The target was the type II toxin-antitoxin system HicB family antitoxin from Lactobacillus.

Target sequence, possibly a single domain: MKSLTYKGYQGNIEEKQDFFFGHVLGLQNTIISYEGRNLKELEKDFRAGIDDYLENCRLQQVEPEKAKYWAQ

Starting nanobody, numbered sequentially along the chain: QVQLQESGGGLVQAGGSLRLSCAASGTTSSISLMGWYRQAPGKERELVASITRLREIDYADSVKGRFTISRDNAKNTVYLQMNSLKPEDTAVYYCAVAGRVINLRTGGYLYWGQGTQVTVSS

Here is the predicted structure of the unmutated complex.
Amino acid sequence: MKSLTYKGYQGNIEEKQDFFFGHVLGLQNTIISYEGRNLKELEKDFRAGIDDYLENCRLQQVEPEKAKYWAQ
Amino acid sequence: QVQLQESGGGLVQAGGSLRLSCAASGTTSSISLMGWYRQAPGKERELVASITRLREIDYADSVKGRFTISRDNAKNTVYLQMNSLKPEDTAVYYCAVAGRVINLRTGGYLYWGQGTQVTVSS
């Protein structure tokens, strides 16, 4: 399955002609987006986006939104 | 926090050109989208052009073929080259940037410049 995982968050992978992109799945009030020239850079940007989100939550003293899980 | 410094506006005759610049400083590693909006008196603010870190570009139909957006990722600066200017392009032009995280309830992590006046005389 084409997906990324980091710190309990999951993100999709979409492809355009010259790059990859996506967003974190399962969030209702937050959009975390990322992009990369290749899959390695895409994963780095995905992780950075989640780290930026979590740091902002810490600074604002709010609980991070947890991703809604799809159980099988 | 992100701070934006705009420059390049002014008065120009129809058919002329201007180049706007906007430099971002502060927490710039979080910037994903950069762009330009404009607002004429009595009208709503509208998107002119936007560009992602990997240079995916979107233009308003009214400026396609005349305006060119670009960015320098090393300098965290976005540019708008405006050619073949028309009186209807007269507006205050705002630089805008968005972080990779957006709060859907508040629109959070969206930052605006102070605006620069562009006036196109006939």

All structures and effects reported here were computed, not measured by experiment.

## Round 1: S30D/Y109E

Under S30D/Y109E, the predicted interface with the target became weaker. The mutations placed negative charges in the binder's CDR1 and CDR3. Neither the starting design nor the variant was docked with confidence, so contacts could not explain the decline.

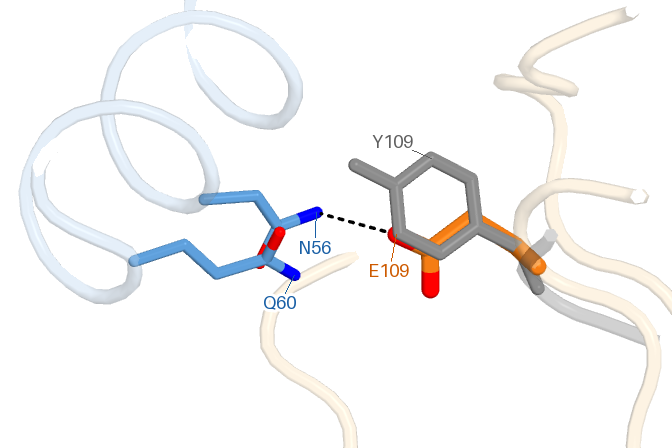
Y109E beside target N56 and Q60, with the old side chain gray, the new one orange and target residues blue, as in every close-up. The close-ups each come from a single predicted structure, whose polar contacts are dashed; only those that persist from model to model count as bonds in the text.

## Round 2: R53K

Once R53K was made, the modelled interaction was undermined. Lysine kept the positive charge in CDR2 but lacked arginine's broad hydrogen-bonding group. Without a reliable pose, the relevance of that difference remained unknown.

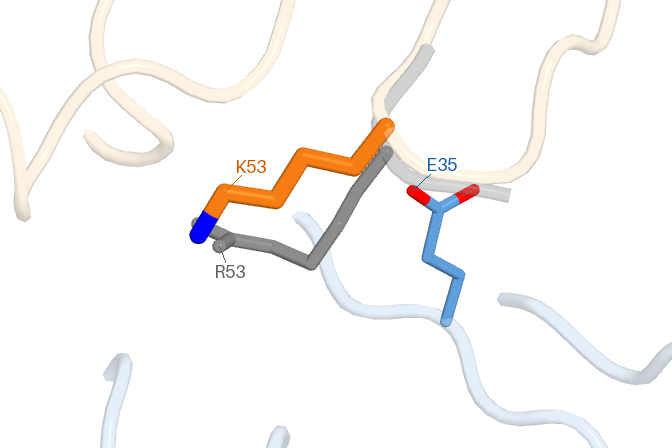
R53K beside target E35.

## Round 3: S32L

When S32L was tried, the incumbent remained the better predicted binder. A small polar CDR1 side chain became larger and hydrophobic, and the binder's placement stayed uncertain.

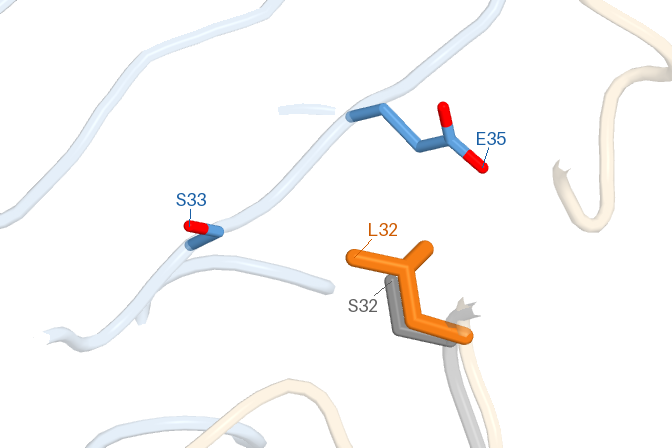
S32L with target S33 and E35.

## Round 4: R53Y/L54Q

With R53Y/L54Q, predicted binding weakened. CDR2 exchanged a charge for an aromatic ring and a hydrophobic side chain for an amide. No dependable contacts emerged, and the starting design remained the incumbent.

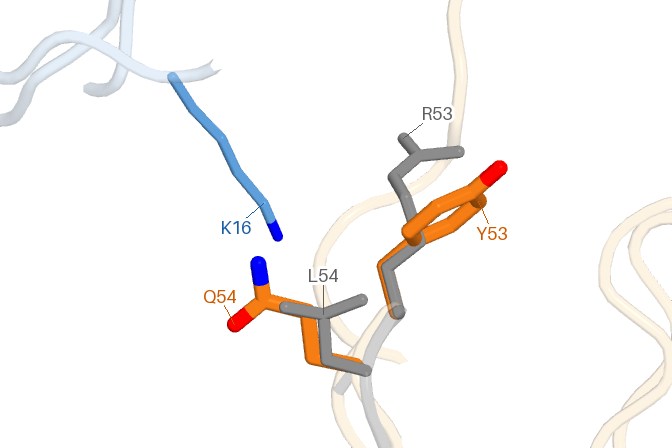
R53Y/L54Q near target K16, with the old binder laid onto the new pose.

## Round 5: S30P/E56S

Judged against the incumbent, the S30P/E56S variant's predicted hold on the target was firmer, and both mutations were carried forward. A credible pose now appeared, with the binder's S56 in CDR2 resting against target F19 and its P30 making no consistent contact.

Serine may have suited that aromatic neighbour better than a charged glutamate, while proline may have stiffened CDR1. Their contributions could not be separated.

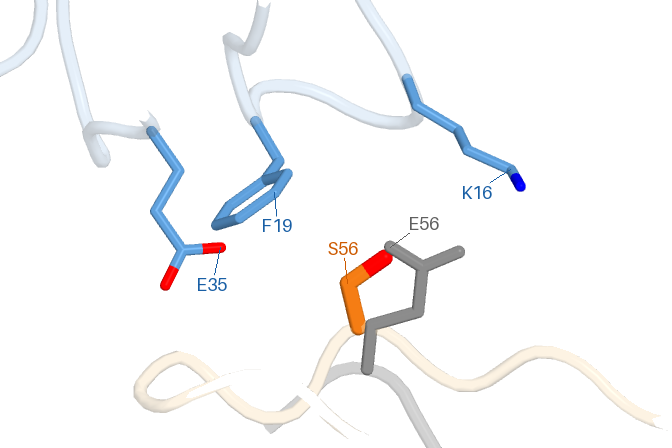
E56S among target K16, F19 and E35.

## Round 6: V101K/L104I

Under V101K/L104I, the modelled interface became much weaker. In the incumbent's CDR3, V101 had lain against target I32 and Y53, while L104 had contacted target N29 and I31 and shared a backbone hydrogen bond with N29. The variant had no reliable pose. A charged lysine was plausibly ill suited to the hydrophobic patch, although the isoleucine may also have contributed.

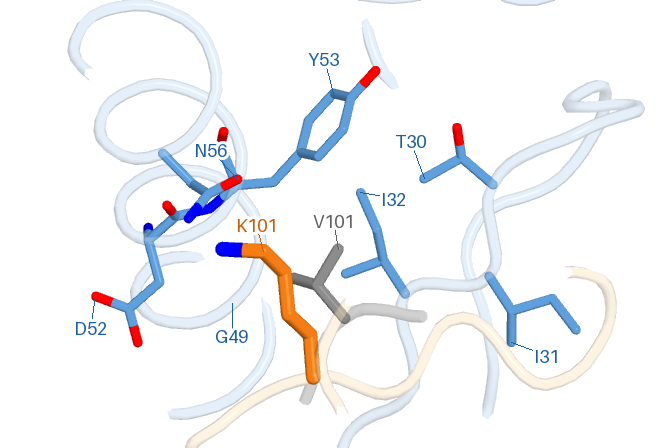
V101K near target I32, D52 and Y53.

## Round 7: L54G

Once L54G was made, the predicted interaction was severely undermined. The binder's L54 had nestled among target F19, E35, G36 and R37, with its backbone hydrogen-bonded to E35. Glycine removed the side chain and added flexibility, and the model no longer docked convincingly. The leucine therefore appeared to anchor CDR2.

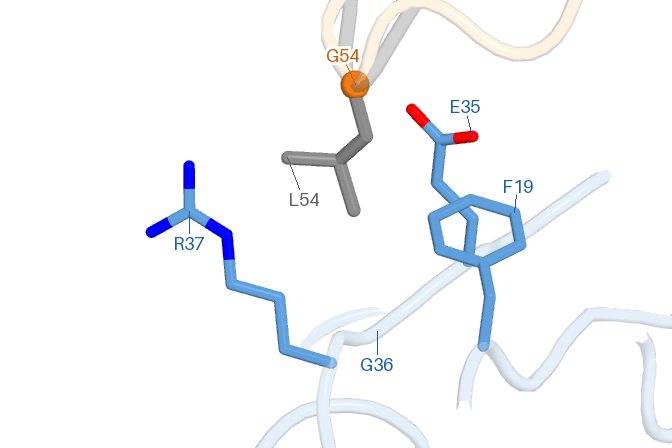
L54G with target F19, E35, G36 and R37, the variant laid onto the earlier pose.

## Round 8: L54M/V101I

When L54M/V101I was tried, the incumbent remained the better predicted binder. Both mutations preserved hydrophobicity, yet the pose became uncertain, leaving no dependable contact at either the target's F19 site or its I32/Y53 patch. Flexible methionine may have fitted less well than branched leucine, but the pairing prevented firm attribution.

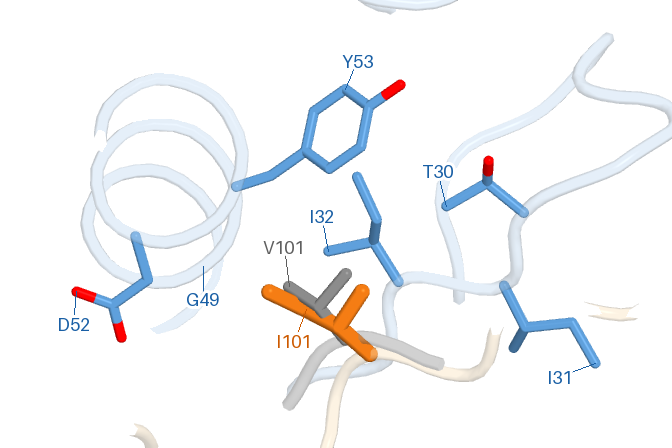
V101I near target I32, D52 and Y53.

## Round 9: L54A

With L54A, predicted binding weakened sharply, and the pose was again unreliable. Alanine restrains the backbone more than glycine does, so flexibility alone was unlikely to explain round 7. Both results suggested a need for enough side chain to cover the target surface between F19 and R37.

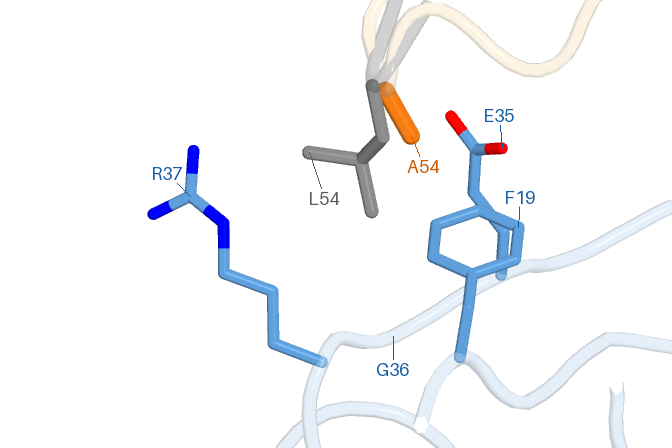
L54A with target F19, E35, G36 and R37, the variant laid onto the earlier pose.

## Round 10: R53L/L54F

Judged against the incumbent, the R53L/L54F variant's modelled hold was far looser. The binder's R53 had formed a salt bridge with target D45 and a backbone hydrogen bond to target E35. Leucine could not supply the charge, and phenylalanine may have fitted poorly in the place of binder L54. Either could have cost the variant its well-defined pose.

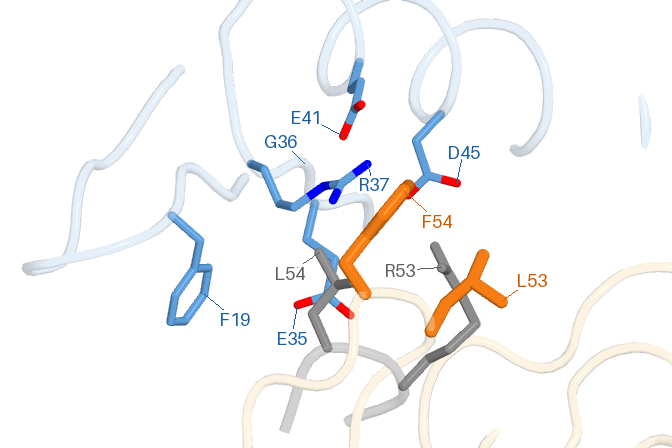
R53L/L54F among target F19, E35, G36, R37, E41 and D45.

## Round 11: S29F/V101I

Under S29F/V101I, the predicted interface became stronger, and this variant became the incumbent. The binder's I101 retained valine's contacts with target I32 and Y53 and also reached target D52. Its F29, like the serine before it, had no consistent partner.

Elsewhere, binder D58 gained a salt bridge with target K16, and binder R100 gained hydrogen bonds to target S33 and the backbone of D45. Packing was lost between R100 and target A48, and between binder Y109 and target N56. Isoleucine may have filled its patch more fully, but V101I had also accompanied the decline in round 8 and was never tested alone.

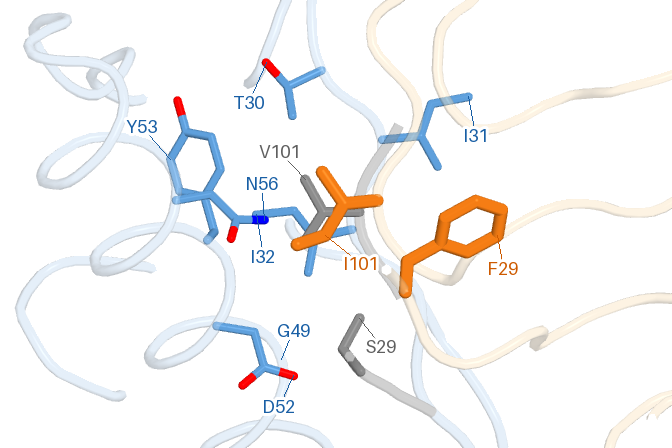
S29F/V101I near target I32, D52, Y53 and N56.

## Round 12: T52V/I102Y

Once T52V/I102Y was made, the modelled interaction was undermined. Valine lacked the hydroxyl of binder T52, and the hydrogen bond to target E35 disappeared. Binder Y102 kept the backbone bond to target I31 and added packing there.

The pose shifted, giving binder R53 a salt bridge with target E35 and binder N103 closer ties to target N29. However, binder L54 lost its bond to E35 and its contact with target G36, and binder D58 parted from target K16. These CDR2 losses apparently outweighed the gains.

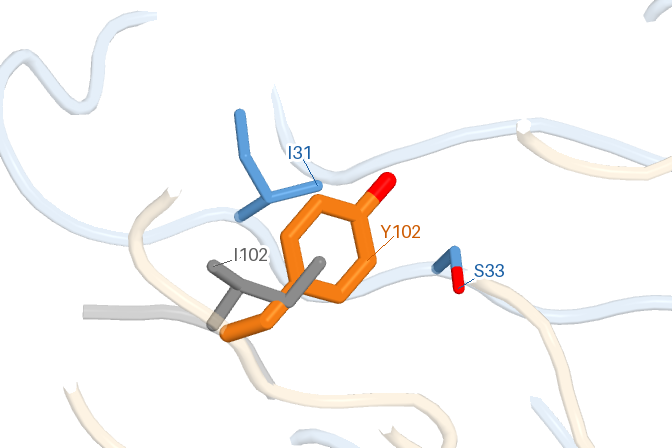
I102Y beside target I31 and S33.

## Round 13: G99L

When G99L was introduced, the incumbent was far outperformed as a predicted binder, and the mutation was retained. The CDR3 glycine had made no consistent contact, and leucine only grazed target S33, too little to explain the gain directly.

Binder F29 now lay against target N56, and binder I102 and Y109 against target I31, although binder R100 lost contact with target G49. Leucine may have acted indirectly, steadying the loop in a shape that presented these side chains better.

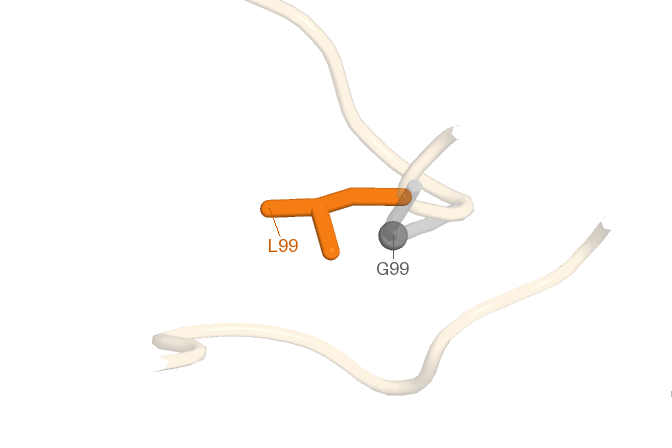
G99L, with no target residue close enough to be drawn.

## Round 14: I101R/I102W

With I101R/I102W, predicted binding weakened greatly, and the pose shifted. Binder R101 left the target's I32/D52/Y53 patch for a salt bridge with D45 and a backbone bond with S33. Binder W102 took over the patch, also reaching target N56 and hydrogen-bonding to D52, while binder N103 inherited the backbone bond with target I31.

CDR3 thus seemed to have slipped by one residue. Binder R100 and R105 gained bonds to target D52 and Q28, respectively, but binder F29, R53 and D58 lost their links to target N56, E35 and K16. The new CDR3 contacts apparently came at the expense of the other loops.

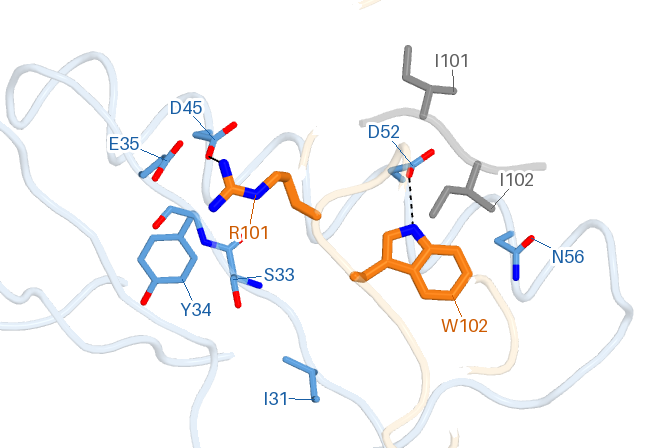
I101R/I102W near target I31, S33, D45, D52 and N56, with the old binder laid onto the new pose.

## Round 15: N103D

Judged against the incumbent, the N103D variant's predicted hold was neither appreciably firmer nor looser, and the mutation was not kept. Both side chains only brushed target N29, which probably explained why the added charge mattered so little.

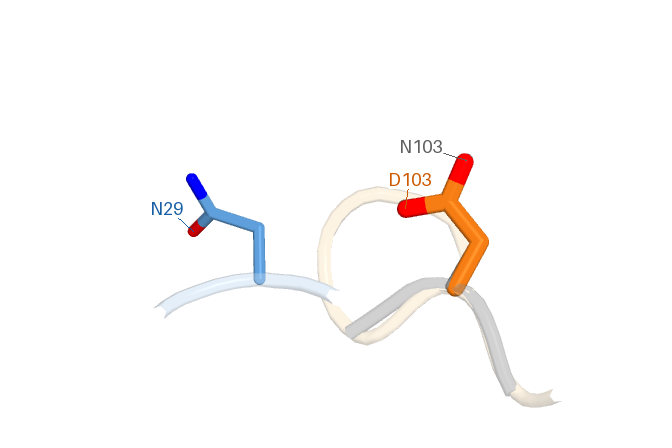
N103D beside target N29.

## Round 16: I57L/L104I

Under I57L/L104I, the modelled interface became weaker. Binder L57 in CDR2 lightly touched target K16, where isoleucine had had no regular partner, and binder I104 preserved leucine's contacts with target N29 and I31. Nevertheless, binder D58 lost its salt bridge with K16, and binder I102 its packing against I31. Altered branching may have disturbed these neighbours, although neither mutation was isolated.

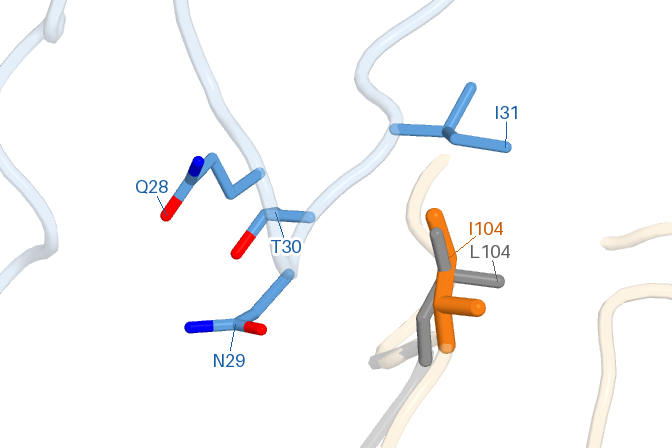
L104I with target Q28, N29, T30 and I31.

## The final design

The best design arose in round 13 and carried S29F/S30P/E56S/G99L/V101I. It was predicted to bind far better than the starting nanobody, with moderate confidence in its interface.

Final sequence: QVQLQESGGGLVQAGGSLRLSCAASGTTFPISLMGWYRQAPGKERELVASITRLRSIDYADSVKGRFTISRDNAKNTVYLQMNSLKPEDTAVYYCAVALRIINLRTGGYLYWGQGTQVTVSS

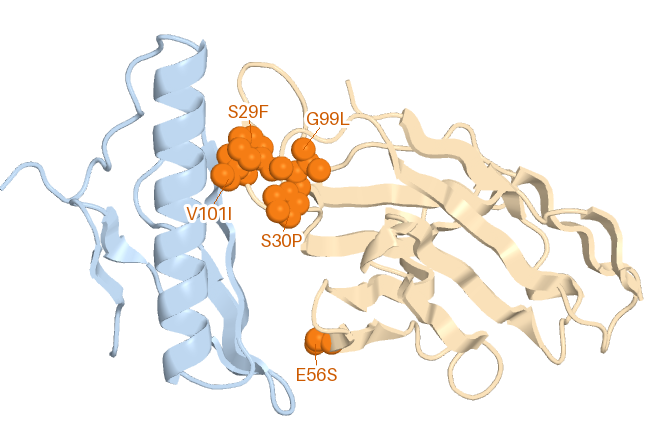
The final complex, with the target pale blue, the binder pale orange and side chains that differ from the start as orange spheres.

The predictions favored a CDR3 that paired its backbone with target N29, I31 and S33, through binder L104, I102 and R100. Aliphatic side chains suited this stretch, with binder I101 against target I32 and Y53, and binder I102 and L104 against target I31, joined by the aromatic Y109. Binder R100 supplied a positive charge for target D45. Leucine in place of glycine at binder position 99 gave the clearest single-mutation gain, probably by shaping the loop.

In CDR2, the favored arrangement had leucine at 54 against target F19 through R37, a hydroxyl at 52 for target E35, a small serine at 56 and an acid at 58 for target K16. The models argued most directly against shrinking binder L54. Less conclusively, they disfavored other replacements at binder positions 53 and 54, positive charge at 101, large aromatics at 102 and isoleucine at 104, as well as new CDR3 contacts gained at the cost of the CDR2 anchor.